# Mutating a nanobody against a response regulator receiver domain

How can a binder grip a surface where acidic side chains, which are costly to strip of water, lie among a tryptophan and other hydrophobic groups? That is the problem posed by this site on a response regulator receiver from Pseudodesulfovibrio. All structures and binding effects here are computed, not measured.

Target: MKILLVDDEVELVSAMAERLQLRGYDADWTDSGDDALVMARTCSYDLAVLDIRMPKISGLELKRRLFELCPSMKFIFLSGQGSESDFKEGCAGGVCYLIKPIRIEDLVARIEEDATHGGDQ

Starting nanobody: QVQLVESGGGSVQAGGSLRLSCAASGSTSRLKQFGWFRQAPGKEREGVAALNSVLDATYYADSVKGRFTVSLDNAKNTVYLQMNSLKPEDTALYYCAAPNGVSRHNLLELIYRYWGQGTQVTVSA

Computed backbone of the complex, before any changes:
């Protein structure tokens, strides 16, 4: 499984990627939605972990564009406290949500849930 | 498990040129961005140049624009810094670095995870 993390908070996303890599996951990161689209052109990523609130492009719009490029890709959204109260932690329709601040154990658990459920939409 | 090794440092008179090399080894297939940093005596380490192989783009600090050129030889996993028209203020320990991802903040030290040991460049008046 190859994972792409996208979040404009550079210190956060680089630390999350490092912690996943230490646990044996193949994880890349970027702080730019435009760069994420370039990186994903070969459809080599199975899972994208996207911050919802980013400058220039929301994580929701980025997911739409990534899905158009790579229809088999799965998604986890990272949501801020309070303002995304309509997004409960969980999975529906091949899309999972986590509420910030993110514990790496919770992210790993969500990743492993996606891996065991396969390619459901 | 990425190792970066700089070479090509040395002493040169002002107006001269040097070419620094940075050989990458280990799990290099993830490396999509490289940066050159320098630390002059008594100063903080600063970003000098960066290369983003995903966008095929290069970036430079204002103090070196037009004088320095960063490039990548994919076949050799080697990044170069061509330094022309060297000035005494370019005297520093030069570091090659790479992040474990890709960032727009390409001259920002904190996004870089892998670092070489540095190579000394000395420019005499």
């Amino acid at each position: 499984m190859k994972i792409l993390l996208v979040d404009d908070e550079v210190e956060l996303v680089s630390a999350m990627a490092e912690r996943l890599q230490l646990r044996g996951y193949d994880a890349d990161w970027t702080d730019s939605g435009d760069d994420a689209l370039v990186m994903a052109r070969t459809c080599s990523y199975d899972l994208a972990v996207l911050d919802i609130r980013m400058p220039k492009i929301s994580g929701l719009e980025l997911k739409r564009r990534l899905f158009e490029l790579c229809p088999s890709m799965k998604f986890i959204f990272l949501s801020g406290q309070g303002s995304e109260s309509d997004f409960k932690e969980g999975c529906a329709g091949g899309v999972c949500y986590l509420i910030k601040p993110i514990r790496i154990e919770d992210l790993v658990a969500r990743i492993e849930e996606d891996a065991t459920h396969g390619g459901d939409q | 498990q990425v190792q970066l090794v700089e070479s090509g440092g040395g002493s040169v008179q002002a107006g001269g040129s040097l070419r620094l090399s940075c050989a990458a080894s280990g799990s290099t297939s993830r490396l999509k961005q490289f940066g050159w940093f320098r630390q002059a005596p008594g100063k903080e380490r600063e970003g000098v140049a960066a290369l983003n192989s995903v966008l095929d783009a290069t970036y430079y600090a204002d103090s070196v624009k037009g004088r320095f050129t960063v490039s990548l030889d994919n076949a050799k996993n080697t990044v170069y810094l061509q330094m022309n028209s060297l000035k005494p203020e370019d005297t520093a320990l030069y570091y090659c670095a790479a992040p474990n991802g890709v960032s727009r903040h390409n001259l920002l030290e904190l996004i870089y995870r892998y670092w070489g040991q540095g190579t000394q460049v000395t420019v005499s008046a």

Numbering is sequential along each chain, and residues are the nanobody's unless marked as the target's. Initially, CDR1 forms salt bridges with target Asp26 and Asp28, CDR2 rests on target Val38 and Met39, and CDR3 runs alongside target Trp29 to Asp31.

## Leu55Ser and Asn100Ser

Leu55 in CDR2 grazes target Asp35 and Val38, while Asn100 in CDR3 hydrogen-bonds to target Gln21 and Trp29. What if both become serine?

Prediction: Computed binding goes up, making this candidate the incumbent, the design that further mutations build on. Ser100 keeps both hydrogen bonds, and Val54 and Val102 gain packing against target Asp35. Smaller side chains may let the loops settle closer.

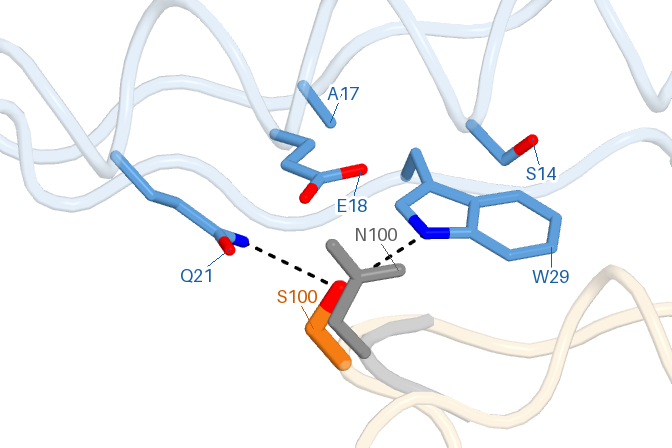
Asn100Ser near target Gln21 and Trp29, with the old side chain gray, the new one orange and target residues blue. The close-ups each come from a single predicted structure, whose polar contacts are dashed; the text goes by what most predictions agree on, which may be fewer bonds.

## Asn52Ser and Val102Ile

Asn52 in CDR2 brushes target Asp35. Val102 pairs backbones with target Trp29 and Asp31 and packs against target Asp35 and Met39. How do serine and isoleucine compare?

Prediction: The candidate comes out behind. Backbone pairing survives, but Ser52 has no steady contact, and positions 54 and 102 stop packing against target Asp35. Isoleucine's extra carbon may spoil the fit.

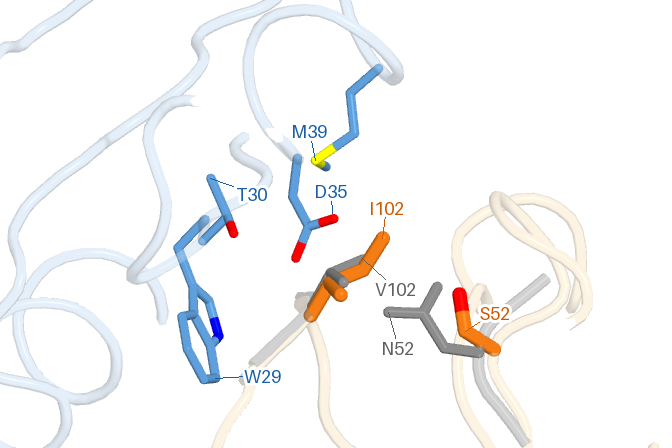
Val102Ile and Asn52Ser with target Trp29, Asp35 and Met39.

## Gly101Pro and Leu108Met

In CDR3, Gly101 lightly touches target Trp29, and Leu108 grazes target Val10. What do proline and methionine do here?

Prediction: Computed binding falls sharply, with no reliable bound arrangement. Proline may forbid a backbone shape that glycine allows, though methionine could contribute.

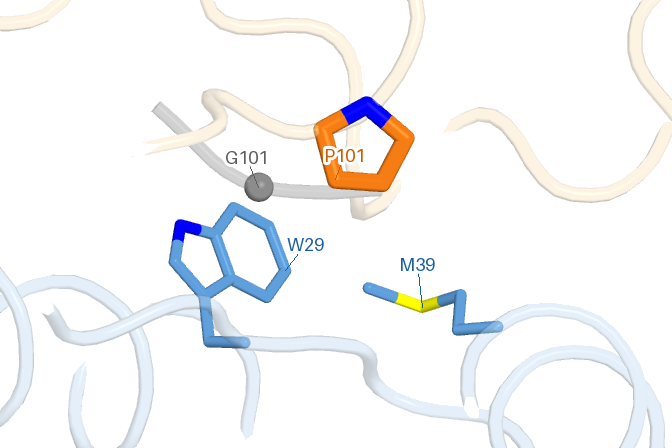
Gly101Pro with target Trp29 and Met39.

## Thr28Val and Pro99Ile

Thr28 in CDR1 has no steady contact, and Pro99 in CDR3 skims target Trp29. What if they become valine and isoleucine?

Prediction: The pair is predicted to be very damaging. The nanobody cannot be placed with confidence, so contacts offer no explanation.

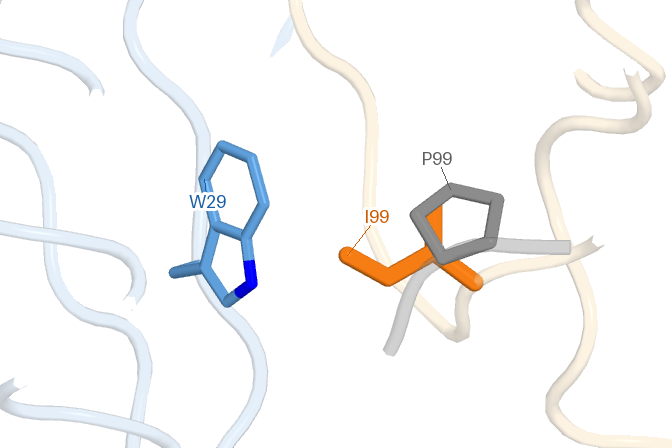
Pro99Ile near target Trp29, overlaid on the earlier design's pose.

## Val102Glu and Arg113Asn

Val102 sits against target Asp35 and Met39, and Arg113 in CDR3 against target Glu18. How do glutamate and asparagine fare?

Prediction: Modelled binding is far weaker, without a dependable pose. Glutamate plausibly pays for burying a negative charge beside target Asp35, but its effect is not isolated.

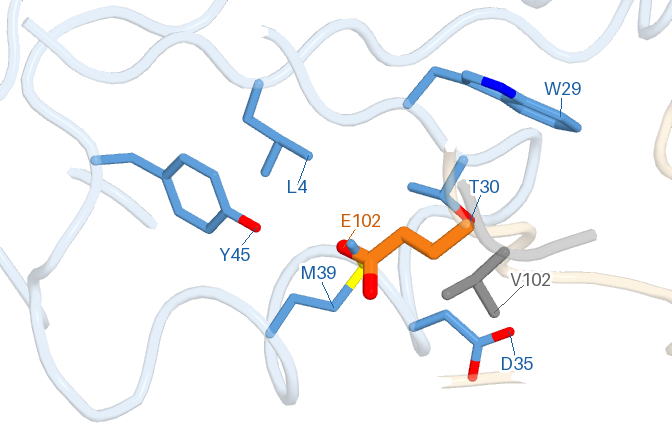
Val102Glu near target Trp29, Asp35 and Met39, overlaid on the earlier design's pose.

## Asp56Gly, His105Arg and Asn106Pro

His105 in CDR3 rests on target Val10, while Asp56 in CDR2 and Asn106 lack steady contacts. What follows from arginine, glycine and proline, respectively?

Prediction: The trio is predicted to be beneficial and is carried forward. Arg105 only grazes target Val10 and Asp31, and the others gain no contact. A more positive net charge may suit the acidic site, or proline may stiffen the loop.

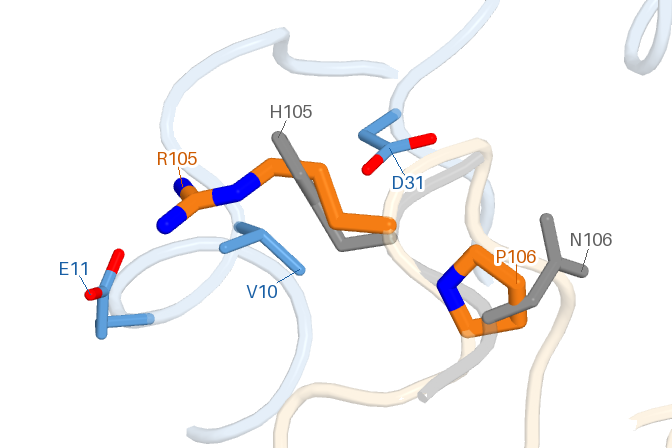
His105Arg and Asn106Pro with target Val10, Glu11 and Asp31.

## Gly101Ala, Ser103Asp and Arg113Leu

Gly101 skims target Trp29, and Ser103 packs against that ring while hydrogen-bonding to target Asp31. Arg113 currently has no steady partner. What about alanine, aspartate and leucine?

Prediction: This candidate comes out far behind, with no trustworthy placement. Repulsion between Asp103 and target Asp31 is one possible cause.

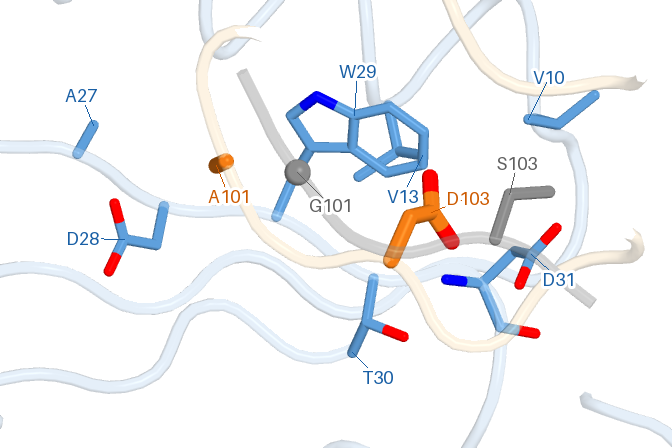
Ser103Asp and Gly101Ala near target Trp29 and Asp31, overlaid on the earlier design's pose.

## Asn52Ser

Asn52 still brushes target Asp35. What does serine do alone?

Prediction: Computed binding is stronger, and Ser52 joins the incumbent. It makes no steady contact, but Arg104 gains a salt bridge to target Asp35, suggesting an indirect benefit that may depend on neighbouring residues. This also points to Val102Ile as the liability in the earlier pairing.

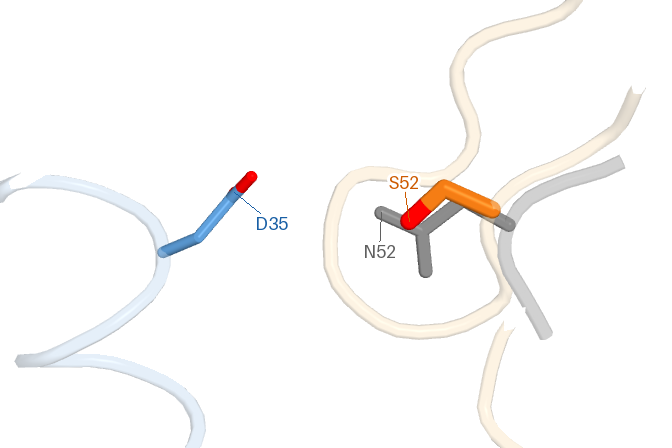
Asn52Ser with target Asp35.

## Ser52Asn and Arg105Thr

Ser52 has no steady partner, and Arg105 now packs against target Val10. What if asparagine returns alongside threonine at 105?

Prediction: The combination is predicted to be deleterious. Asn52 hydrogen-bonds to target Asp35, Arg104 loses its salt bridge there, and Thr105 only skims target Val10 and Asp31. The new bond apparently does not repay the lost charge and packing.

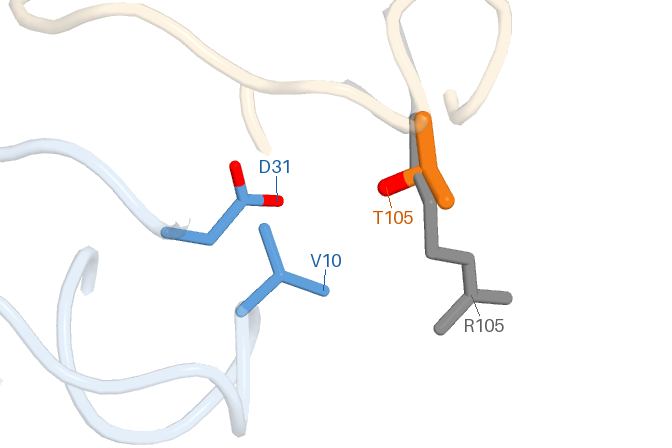
Arg105Thr with target Val10 and Asp31.

## Gly101Ala and Ser103Arg

Gly101 and Ser103 both meet target Trp29, with Ser103 also bonded to target Asp31. How do alanine and arginine compare?

Prediction: Computed binding drops steeply, leaving no convincing pose. Arginine may be too bulky despite its complementary charge. However, both candidates that alter Ser103 include Gly101Ala, which could explain both losses.

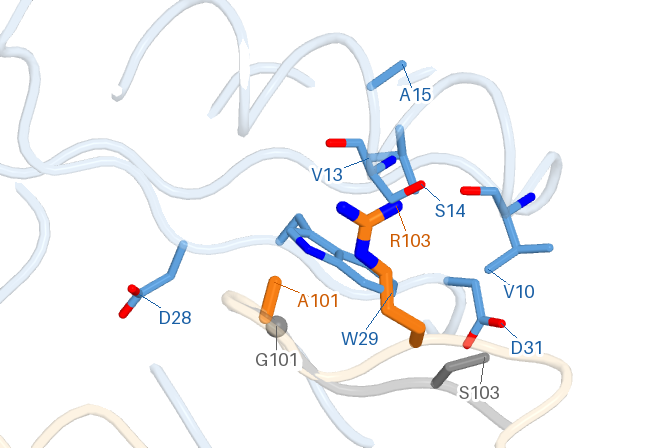
Ser103Arg and Gly101Ala near target Val10, Trp29 and Asp31, overlaid on the earlier design's pose.

## Val54Tyr and Val102Phe

Both valines pack against target Asp35 and Met39, and Val54 also meets target Val38. What happens with aromatic rings here?

Prediction: Modelled binding is much weaker, and the placement is uncertain. The space against this target helix is probably too tight for one or both rings.

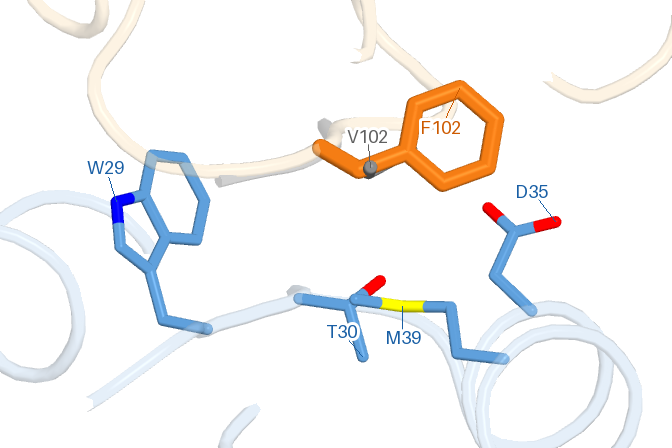
Val102Phe with target Trp29, Asp35 and Met39.

## Pro99Ile and Arg113Ile

Pro99 grazes target Trp29, and Arg113 now hydrogen-bonds to target Gln21. What if both become isoleucine?

Prediction: Computed binding goes down. Ile99 packs against target Trp29, Ile113 meets target Glu18, and Lys32 gains a salt bridge to target Asp28. Arg30, however, loses its bonds to target Asp26, Ala27 and Asp28. Removing Arg113's charge and hydrogen bond may outweigh the added packing.

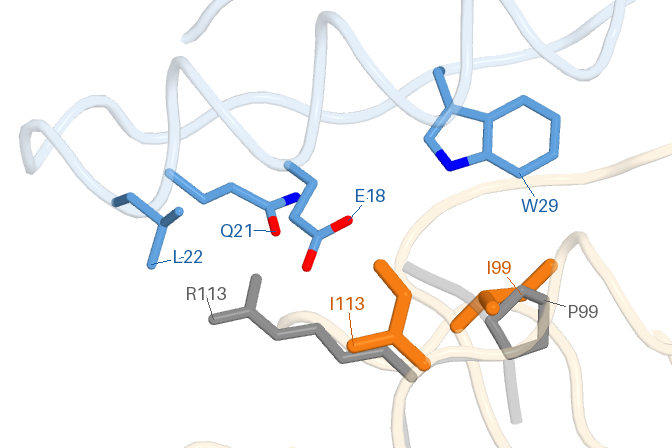
Arg113Ile and Pro99Ile with target Glu18, Gln21 and Trp29.

## Thr28Val and Pro99Val

Thr28 still lacks a steady contact, and Pro99 only brushes target Trp29. How do two valines fare?

Prediction: The pair is predicted to be advantageous and enters the incumbent. Val99 packs against target Trp29, Ser100 pairs with that residue's backbone, and Lys32 bridges to target Asp28. Arg30 lets go of target Ala27 and Asp28, and Val54 of target Asp35. Valine may extend backbone pairing with less bulk than isoleucine, which fares far worse alongside Thr28Val in an earlier background.

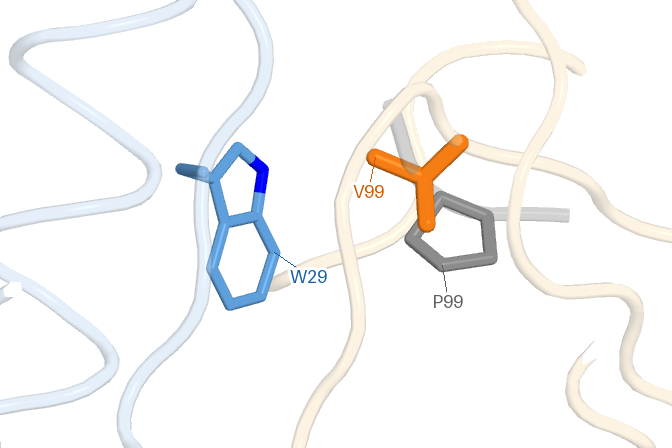
Pro99Val with target Trp29.

## Val102Pro, Arg105Lys and Ile111Thr

Val102 pairs backbones with target Trp29 and Asp31, Arg105 grazes target Val10 and Asp31, and Ile111 in CDR3 rests on target Trp29. What about proline, lysine and threonine?

Prediction: The candidate falls far behind, with no credible pose. Proline lacks the amide hydrogen used in backbone pairing, and threonine offers less hydrophobic surface. Either could be responsible.

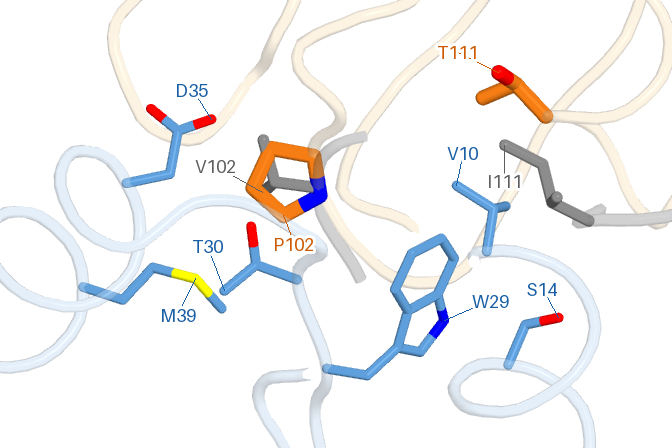
Val102Pro and Ile111Thr with target Val10, Trp29 and Met39.

## Gly101Arg and Arg104Gly

Gly101 skims target Trp29. Arg104 hydrogen-bonds to target Asp31 and packs against target Ser32, near the like charge of target Lys56. What if glycine and arginine trade places?

Prediction: The swap is predicted to be highly deleterious, and no reliable complex emerges. Crowding at 101 or loss of Arg104's contacts may be the cause.

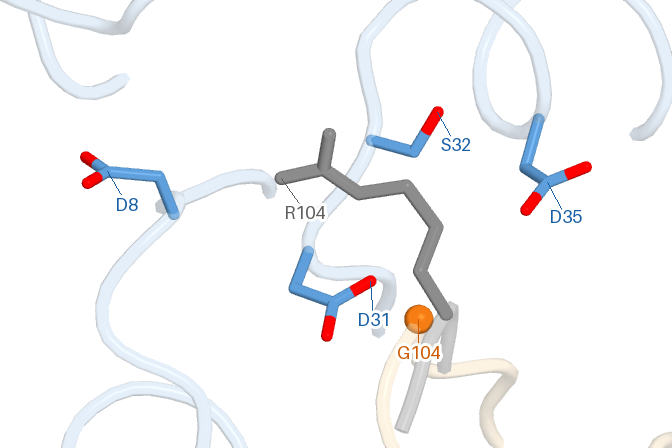
Arg104Gly near target Asp31, Ser32 and Asp35, overlaid on the earlier design's pose.

## Leu108Phe

Leu108 makes only glancing contact with target Val10. What does phenylalanine change?

Prediction: Computed binding is far weaker. Phe108 and Ile111 both gain packing against target Val10, while Arg113 trades its bond to target Gln21 for a salt bridge to target Glu18. These contacts do not explain the loss.

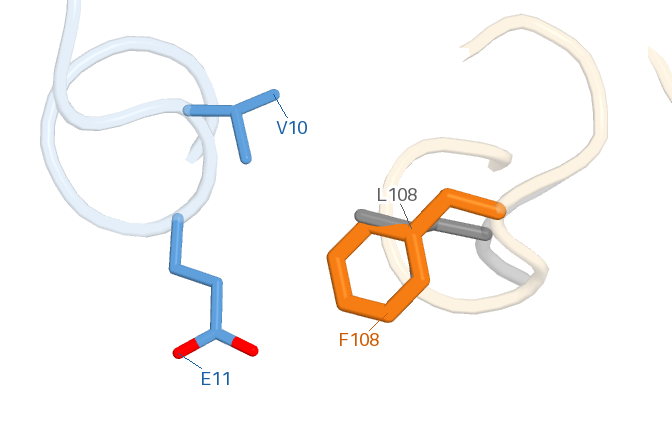
Leu108Phe with target Val10 and Glu11.

## Ser52Asn and Ser53Ala

Neither CDR2 serine contacts the target steadily. What do asparagine and alanine bring?

Prediction: The pair is predicted to be roughly neutral, and the incumbent stays. Asn52 brushes target Asp35, Ala53 has no steady partner, and Arg113 shifts from target Gln21 to target Glu18. Serine's advantage at 52 may depend on context, or Ala53 may offset its loss.

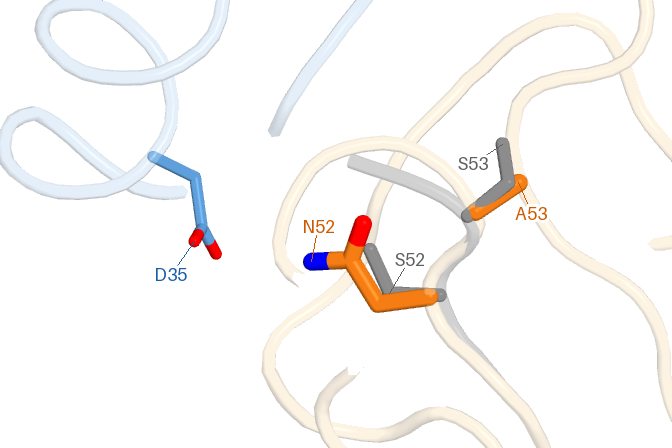
Ser52Asn and Ser53Ala with target Asp35.

## What does this target want from a binder?

The best design carries Thr28Val, Asn52Ser, Leu55Ser, Asp56Gly, Pro99Val, Asn100Ser, His105Arg and Asn106Pro. Its predicted binding is far stronger than the starting nanobody's, with moderate confidence in the modelled interface.

Best design: QVQLVESGGGSVQAGGSLRLSCAASGSVSRLKQFGWFRQAPGKEREGVAALSSVSGATYYADSVKGRFTVSLDNAKNTVYLQMNSLKPEDTALYYCAAVSGVSRRPLLELIYRYWGQGTQVTVSA

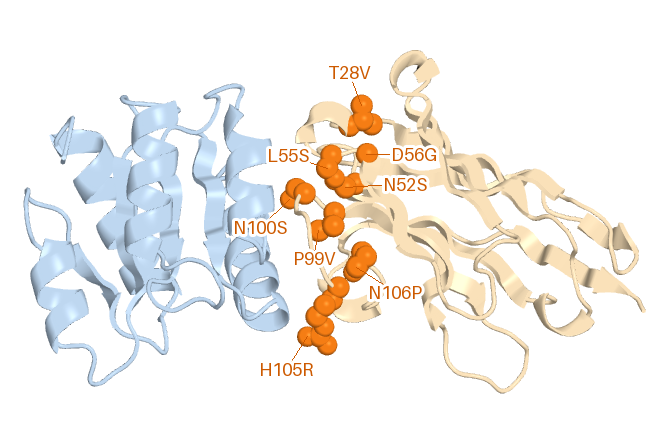
The whole final complex, with the target pale blue, the nanobody pale orange and mutated side chains as orange spheres.

The predictions favor a CDR3 that hydrogen-bonds along target Trp29 to Asp31 through the backbones of positions 100, 102 and 104. They favor compact residues in this stretch: serine at 100 and 103 for hydrogen bonds, glycine at 101, and valine at 102, which joins Val54 against target Met39. Aliphatic Val99 and Ile111 cover target Trp29. Around that core, Lys32 pairs with target Asp28, Arg104 meets target Asp31 and Ser32, and Arg113 reaches target Gln21.

The predictions disfavor candidates that replace Gly101 or Val102, put acidic groups at 102 or 103, or remove Arg104 or Arg113, although all this evidence comes from combined mutations. Phenylalanine at 108 is disfavored on its own, despite adding contact.